# Substitutions in a minibinder against a bacterial Rrf2 family regulator

A tyrosine on a helix near the N terminus, flanked by arginines, distinguished the binding site on the target, a bacterial Rrf2 family transcriptional regulator. The binder was a helical miniprotein of 86 residues.

Target sequence: MRLSTKSRYGTRMLIDIAENYHDGPVSVAEIASRTGISEKYMEKLIRRLKRAGLVLSKRGPKGGHILAKPAGHITVGDVVRALEDWVVLKGCSAGKDACDTCARQNSCPTKIVWEQANAAMFQTLDAYTLQSLLKPGL

Starting binder sequence: SGDEEEQEEEDRLWVEAVALDKMRNAMAAYPGASREELVDAAARMFREDAPDFPPMRRRKGMTLDDLMRLARRHIREALEELLRAQ

Predicted starting complex, target first:
Amino acid sequence: MRLSTKSRYGTRMLIDIAENYHDGPVSVAEIASRTGISEKYMEKLIRRLKRAGLVLSKRGPKGGHILAKPAGHITVGDVVRALEDWVVLKGCSAGKDACDTCARQNSCPTKIVWEQANAAMFQTLDAYTLQSLLKPGL
Amino acid sequence: SGDEEEQEEEDRLWVEAVALDKMRNAMAAYPGASREELVDAAARMFREDAPDFPPMRRRKGMTLDDLMRLARRHIREALEELLRAQ
Repeated sequence: MRLSTKSRYGTRMLIDIAENYHDGPVSVAEIASRTGISEKYMEKLIRRLKRAGLVLSKRGPKGGHILAKPAGHITVGDVVRALEDWVVLKGCSAGKDACDTCARQNSCPTKIVWEQANAAMFQTLDAYTLQSLLKPGL
Repeated sequence: SGDEEEQEEEDRLWVEAVALDKMRNAMAAYPGASREELVDAAARMFREDAPDFPPMRRRKGMTLDDLMRLARRHIREALEELLRAQ
């Protein structure tokens, strides 16, 4: 089991914002120069992070992005939920909500197993905040 | 629809972004390697992330071979861009 590319990039982006936004909102160009992540792709991820309530944007010449809440209140699980279309441990190749709409939902013998596995995964991911991933003293 | 176009653009940008990231990693890991050695290293690293490509996760449309051919084109473009920036 591993975090997808989106989750790894999203986490790296949010850490960069958390480390640097004390001097004002952080631009996509600044994040890209420090992380090496493509600006165009980062803009797609930022839209998802904004929809999830993890990032806010400011317009204008001193504009950019800030965390929508303190780094100690954003978990790795929050980032994964915001960026992943589906949770990894499904028994079929269905999308994020497929089990909720599956005709076999109430008769699927493996559904409980995968739901418990997903819950255990998020229990672990939700134990790590962005604050816990920052350098000491930030 | 607008959602399909946005997702298709995001998928294209995923390949470009991962190719650039892996070429940066290859250049850092193998200083002095030839251009083809760097491309091959970046392609191996890209292949590790290939299962994360959203069309691949949905098991629709693109085979791993198709994705790797596309990836190698972007990896070569990334190499040229990074060499110019030096």

That tyrosine, Tyr9, shared its helix with Thr5, Lys6 and Arg8, while another target helix presented Lys40, Tyr41, Lys44, Arg47 and Arg48. Binder helix 1 lay across both, and helix 2 met the target's N terminus.

All structures and changes in binding were predicted by computation, and none was measured in the laboratory. A script chose the substitutions, and each candidate was built on and compared with the baseline, the best design up to that point.

## Helix 1 and its neighbors on helix 2

E9R+L20D altered two residues of binder helix 1: Glu9, which formed a salt bridge with target Lys44, and Leu20, which grazed target Gly36. Against the baseline, the pair was predicted to leave a far poorer binder. No reliable bound arrangement emerged. Arginine may have been repelled by Lys44, although its effect could not be separated from that of the new aspartate.

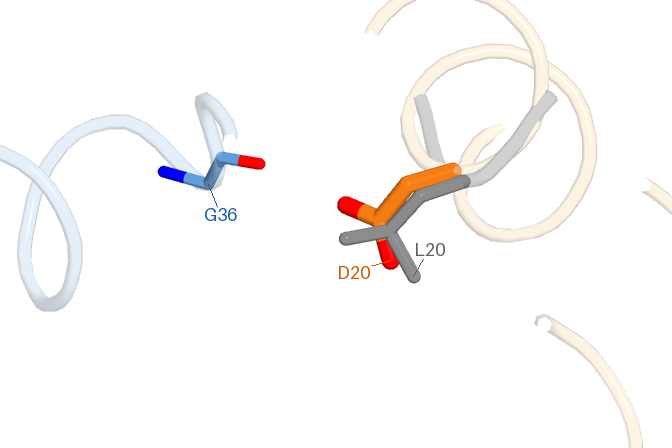
L20D near target Gly36, with the candidate overlaid on the earlier pose, the old side chain in gray, the new one in orange and the target in blue. Here and below, any dashes link polar atoms that lie close in one sampled model; the text counts only contacts that most of the models share.

R24N+D49W replaced binder Arg24, which hydrogen-bonded from helix 1 to the backbone of target Gly36, and Asp49 on helix 2, which paired with target Arg2 and Arg8 and hydrogen-bonded to Thr5. Had both substitutions been made, binding would probably have been severely compromised, according to the prediction. The binder could not be placed with confidence. Asparagine may have fallen short of the Gly36 loop, or tryptophan may have crowded the target's N terminus.

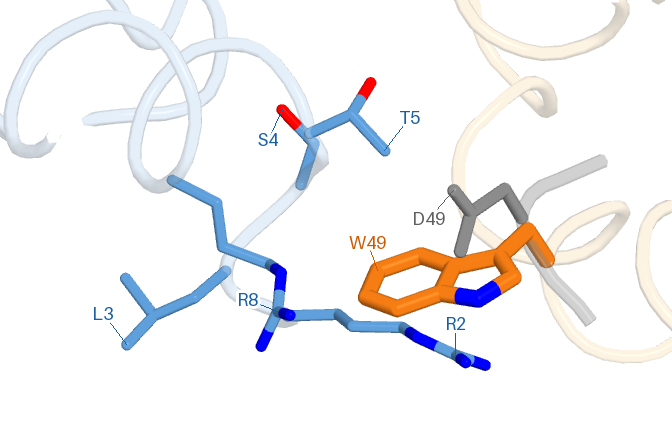
D49W beside target Arg2, Ser4, Thr5 and Arg8.

L13S+P54D changed binder Leu13, which rested against target Lys40, Tyr41 and Lys44, and Pro54 on helix 2, which brushed target Lys6. According to the prediction, the pair made the binder worse at holding the target. Serine retained Lys40 and Tyr41 but lost Lys44, and the aspartate found no lasting partner. Reduced nonpolar coverage may have outweighed a new salt bridge from binder Glu16 to Lys40, although neither substitution was tested alone.

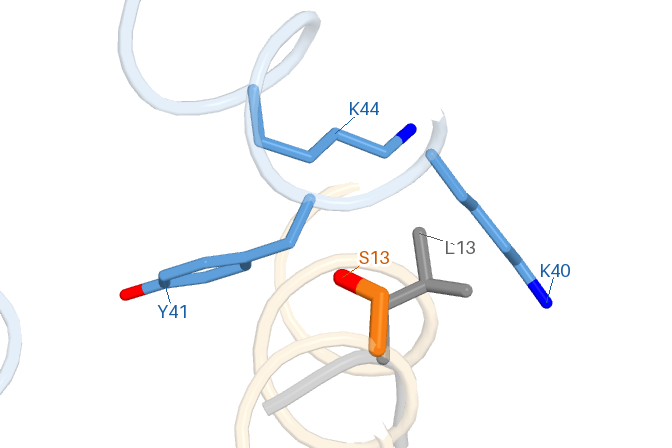
L13S among target Lys40, Tyr41 and Lys44.

V18S placed a hydroxyl where binder Val18, on helix 1, had leaned on target Tyr9. The computed result was a much worse binder. No dependable complex was obtained, suggesting that the tyrosine ring needed a nonpolar neighbor, which the small, polar serine could not provide.

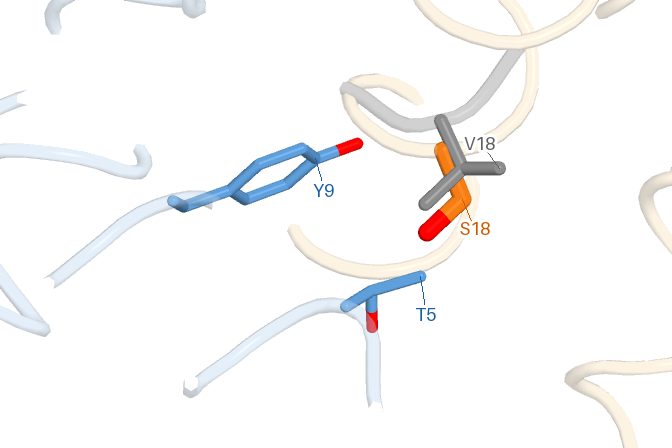
V18S beside target Thr5 and Tyr9.

W14V shortened binder Trp14, whose ring lay against target Thr5 and Tyr41. Incorporating it was expected to reduce affinity sharply. The bound position became uncertain, plausibly because valine was too short to span the two target helices.

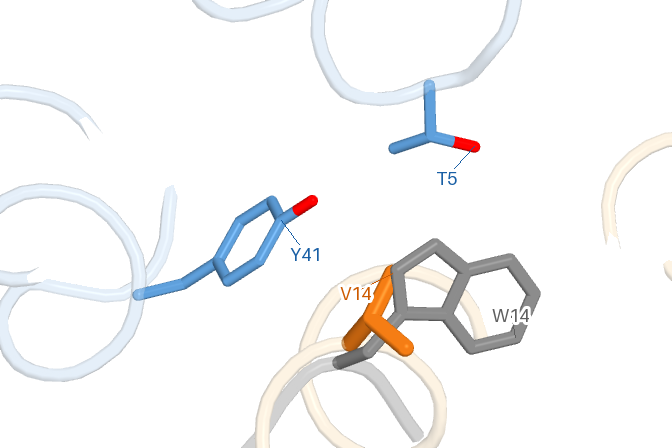
W14V with target Thr5 and Tyr41.

D21E, still made on the starting design, lengthened binder Asp21 on helix 1, which touched and hydrogen-bonded to target Tyr9 and formed a salt bridge with Arg12. Its predicted effect on binding was favorable, and the candidate became the baseline. Glutamate kept those partners and also reached target Arg8, which lost its salt bridge to binder Asp52. The extra methylene probably positioned the carboxylate better among the arginines around Tyr9.

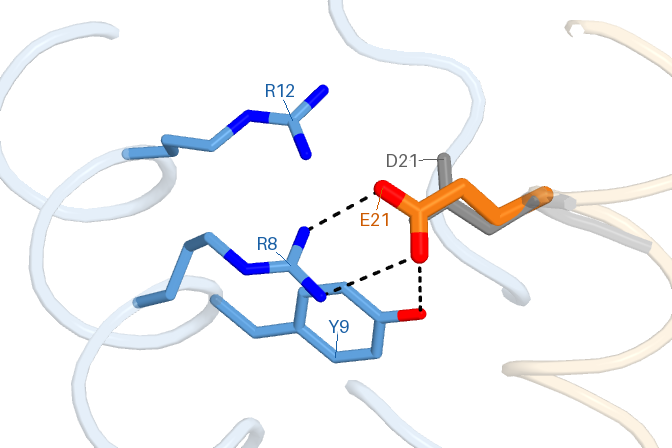
D21E with target Arg8, Tyr9 and Arg12.

## Helix 3 and the rim of the interface

I75L exchanged binder Ile75, on helix 3 and without persistent target contact, for its isomer. Relative to the baseline, it was predicted to leave a poorer binder and was discarded. Leucine also stayed clear of the target. Elsewhere, binder Trp14 traded packing against target Thr5 for a hydrogen bond to it and contact with Lys6, binder Val18 reached Thr5, and binder Arg57 left target Trp86. These shifts did not clearly explain the decline.

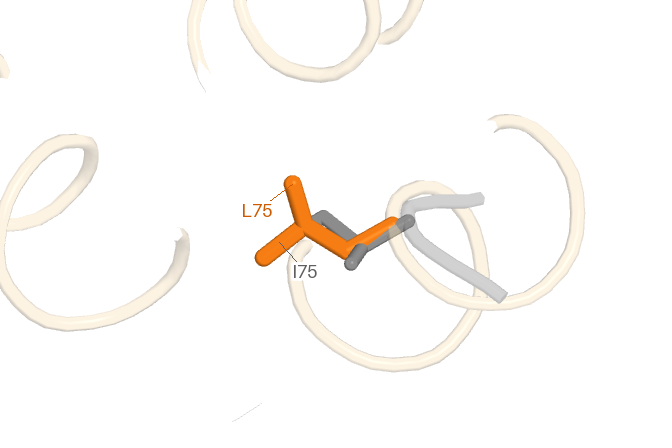
I75L, with no target residue close enough to be drawn.

P54D+P55D replaced adjacent prolines on binder helix 2, of which only Pro54 touched the target, lightly, at Lys6. With both substitutions, modelled binding was improved, and they were carried forward alongside D21E. Neither aspartate made a stable target contact. Binder Trp14, Val18 and Arg57 shifted just as they had with I75L, so the contacts did not account for the gain. Added negative charge near a basic surface, or a less constrained backbone, may have helped, but neither substitution could be credited alone.

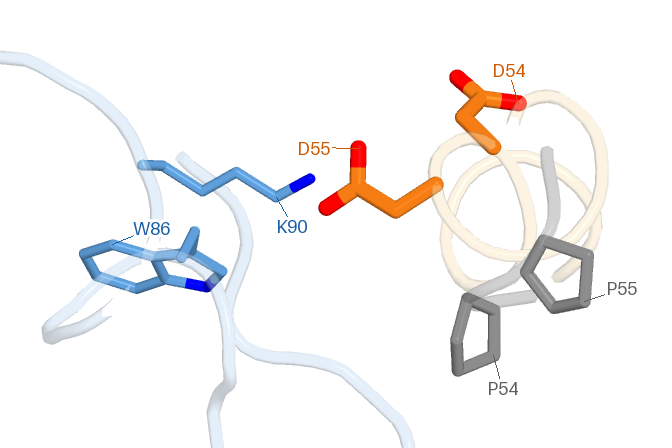
P54D+P55D with target Trp86 and Lys90, the old binder overlaid on the new pose.

## The aromatic center and its charged flanks

W14E put an acid in place of binder Trp14, which now hydrogen-bonded to target Thr5 and lay against Lys6 and Tyr41. The prediction indicated a weaker hold on the target, and tryptophan was retained. Glutamate kept these partners and added a salt bridge to Lys6, but binder Asp49 lost its packing against Thr5, and Asp52 lost a hydrogen bond to it. Together with the valine result, this suggested that reach and charge only partly replaced a broad aromatic surface.

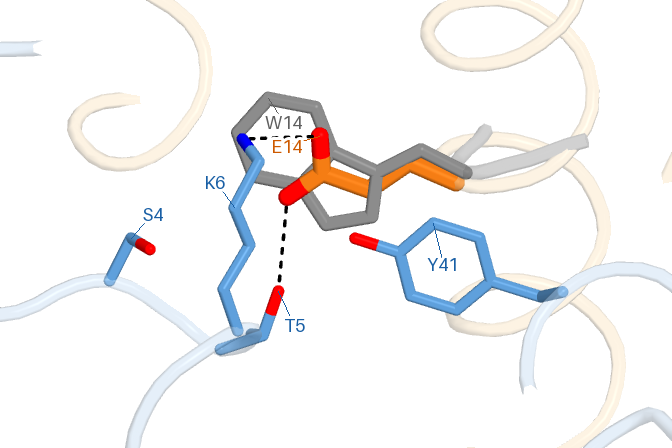
W14E with target Ser4, Thr5, Lys6 and Tyr41.

V18L+D52L enlarged binder Val18, then touching target Thr5 and Tyr9, and removed the charge of Asp52 on helix 2. That aspartate paired with target Arg2, touched Ser4 and hydrogen-bonded to both the backbone and side chain of Thr5. The prediction was a far worse binder, with no credible placement on the target. Leucine could not have reproduced the aspartate's polar bonds, though crowding at binder position 18 was also possible.

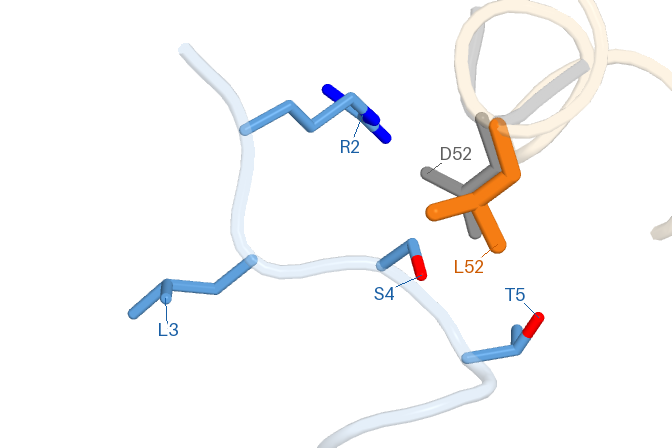
D52L near target Arg2, Leu3, Ser4 and Thr5, with the candidate overlaid on the earlier pose.

E10D shortened binder Glu10 on helix 1, which lay against target Lys44 and formed a salt bridge with Arg48. Incorporating it was not expected to alter affinity appreciably, and the baseline stood. Aspartate paired with Lys44 instead, so this basic patch apparently offered a partner to an acid of either length.

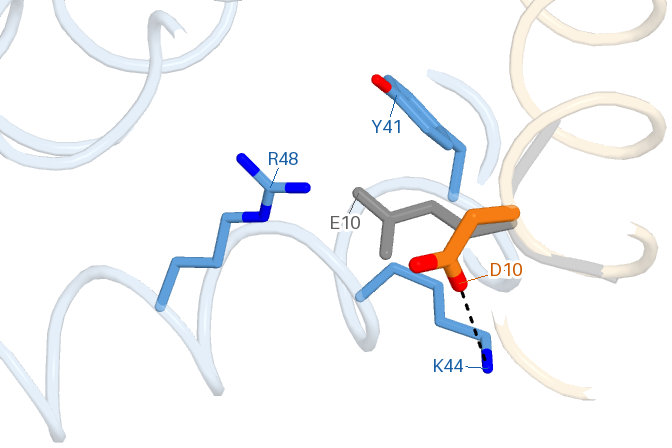
E10D with target Tyr41, Lys44 and Arg48.

Q7K+E21W changed binder Gln7, which skimmed target Arg48, and Glu21, which at this stage bonded to target Arg8 and Tyr9. The computed effect on binding was strongly detrimental. Lysine formed a salt bridge with target Asp85 but sat near the like charges of Lys6 and Arg48. Tryptophan spread over target Tyr9, Arg12, Gly36 and Ile37 without the glutamate's polar bonds, and Arg8 returned to binder Asp52. Repulsion, loss of the acid or both probably outweighed the added packing.

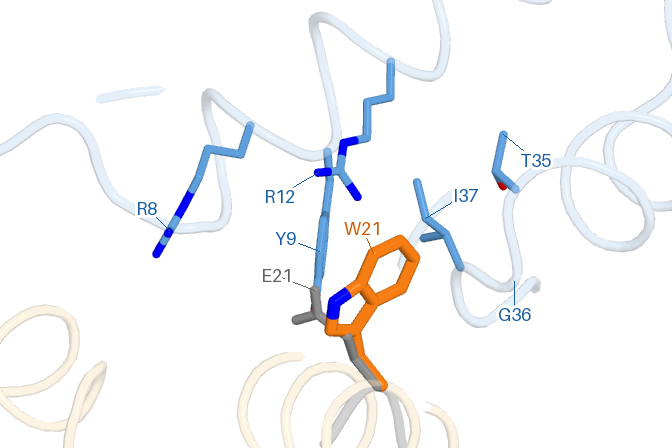
E21W among target Arg8, Tyr9, Arg12, Gly36 and Ile37.

## Helix 3 and the acidic edges of the interface

I75A trimmed binder Ile75, which still lay away from the target. Against the baseline, it was predicted to leave the binder essentially unchanged and was not adopted. Alanine made no lasting target contact either. Bulk thus seemed unnecessary here, and the earlier penalty for leucine remained unexplained.

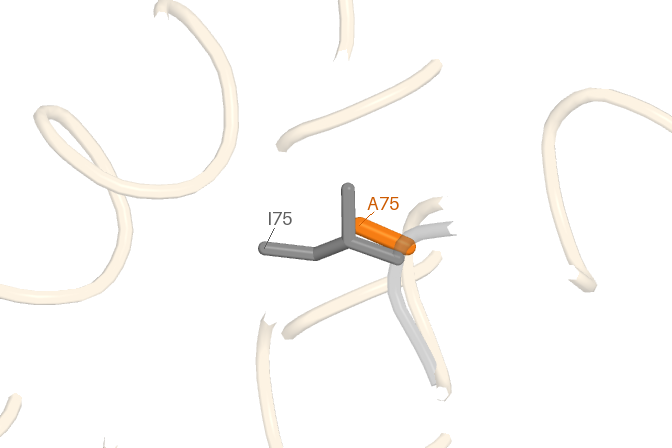
I75A, with no target residue within drawing distance.

D49F introduced a ring at binder Asp49, which now touched target Thr5 and paired with Arg8. Had it been made, binding was expected to be largely untouched, so the baseline was kept. Phenylalanine stayed against Thr5 but gave up the salt bridge, perhaps tolerably because binder Glu21 also engaged Arg8. The earlier R24N+D49W result might therefore have reflected the loss of Arg24, the larger ring or the different baseline.

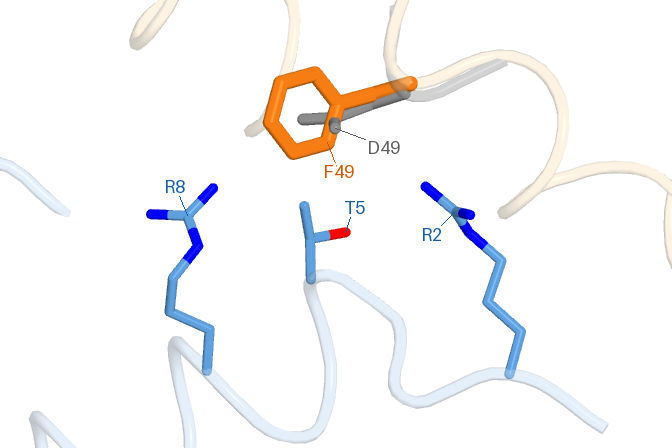
D49F beside target Arg2, Thr5 and Arg8.

E9D shortened binder Glu9, which lay along target Lys44 and paired with its charge. The modelled outcome was no appreciable change in binding, and glutamate remained. Aspartate preserved both interactions, presumably because the flexible lysine could accommodate a shorter partner.

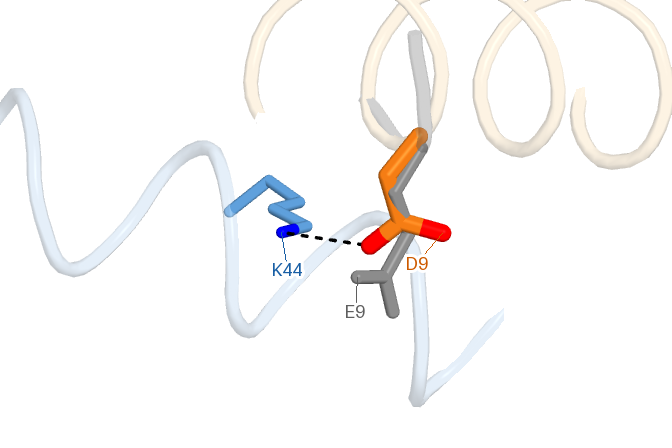
E9D beside target Lys44.

D49E lengthened binder Asp49, again starting from its contacts with target Thr5 and Arg8. Incorporating it was predicted to leave affinity about the same, and it was not carried forward. Glutamate kept both contacts and added a salt bridge to target Arg2, which may have contributed little because binder Asp52 already paired with that residue.

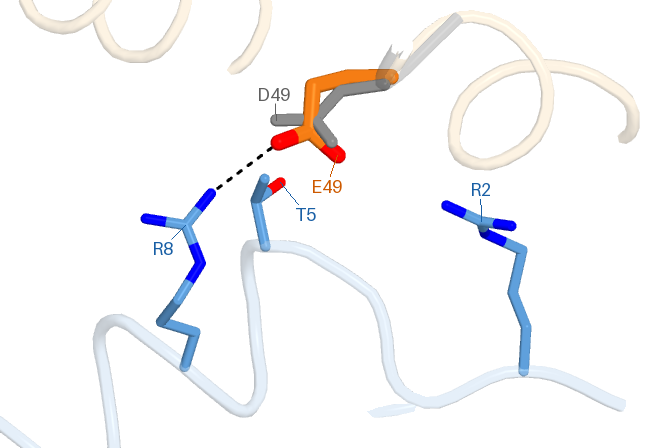
D49E with target Arg2, Thr5 and Arg8.

## The interface as a whole

The best design carried D21E+P54D+P55D. It was predicted to bind far better than the starting design, and its interface was modelled with confidence.

Final binder sequence: SGDEEEQEEEDRLWVEAVALEKMRNAMAAYPGASREELVDAAARMFREDAPDFDDMRRRKGMTLDDLMRLARRHIREALEELLRAQ

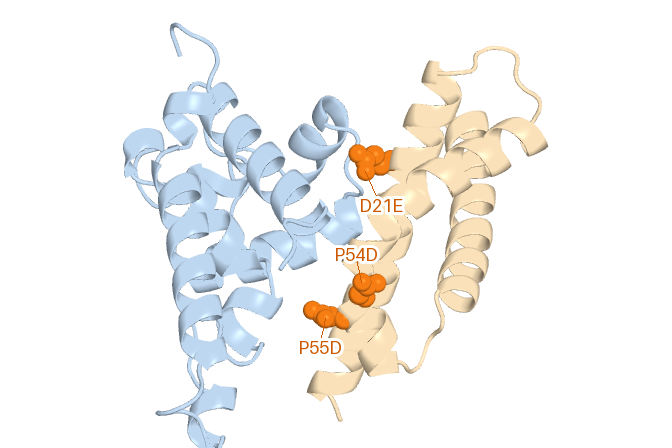
The whole final complex, with the target in pale blue, the binder in pale orange and the side chains changed by D21E+P54D+P55D as orange spheres.

The predictions favored a nonpolar center on binder helix 1: a large aromatic at position 14 against target Lys6 and Tyr41, valine at 18 against Tyr9 and, less certainly, leucine at 13 against Tyr41 and its neighboring lysines. Beside this center they preferred glutamate at 21, long enough to join target Arg8 and Tyr9. Binder Asp52 at target Thr5 and binder Arg24 at the Gly36 loop appeared worth keeping, and aspartates at 54 and 55 were favored together, although all of these were tested only in paired substitutions.

The edges were more permissive, accepting either acid at binder positions 9, 10 and 49, and phenylalanine at 49. The predictions disfavored a small or acidic residue at 14, serine at 18, leucine at 75, and combinations that removed the acid at 21 or 52 or directed positive charge toward target Lys6, Lys44 and Arg48.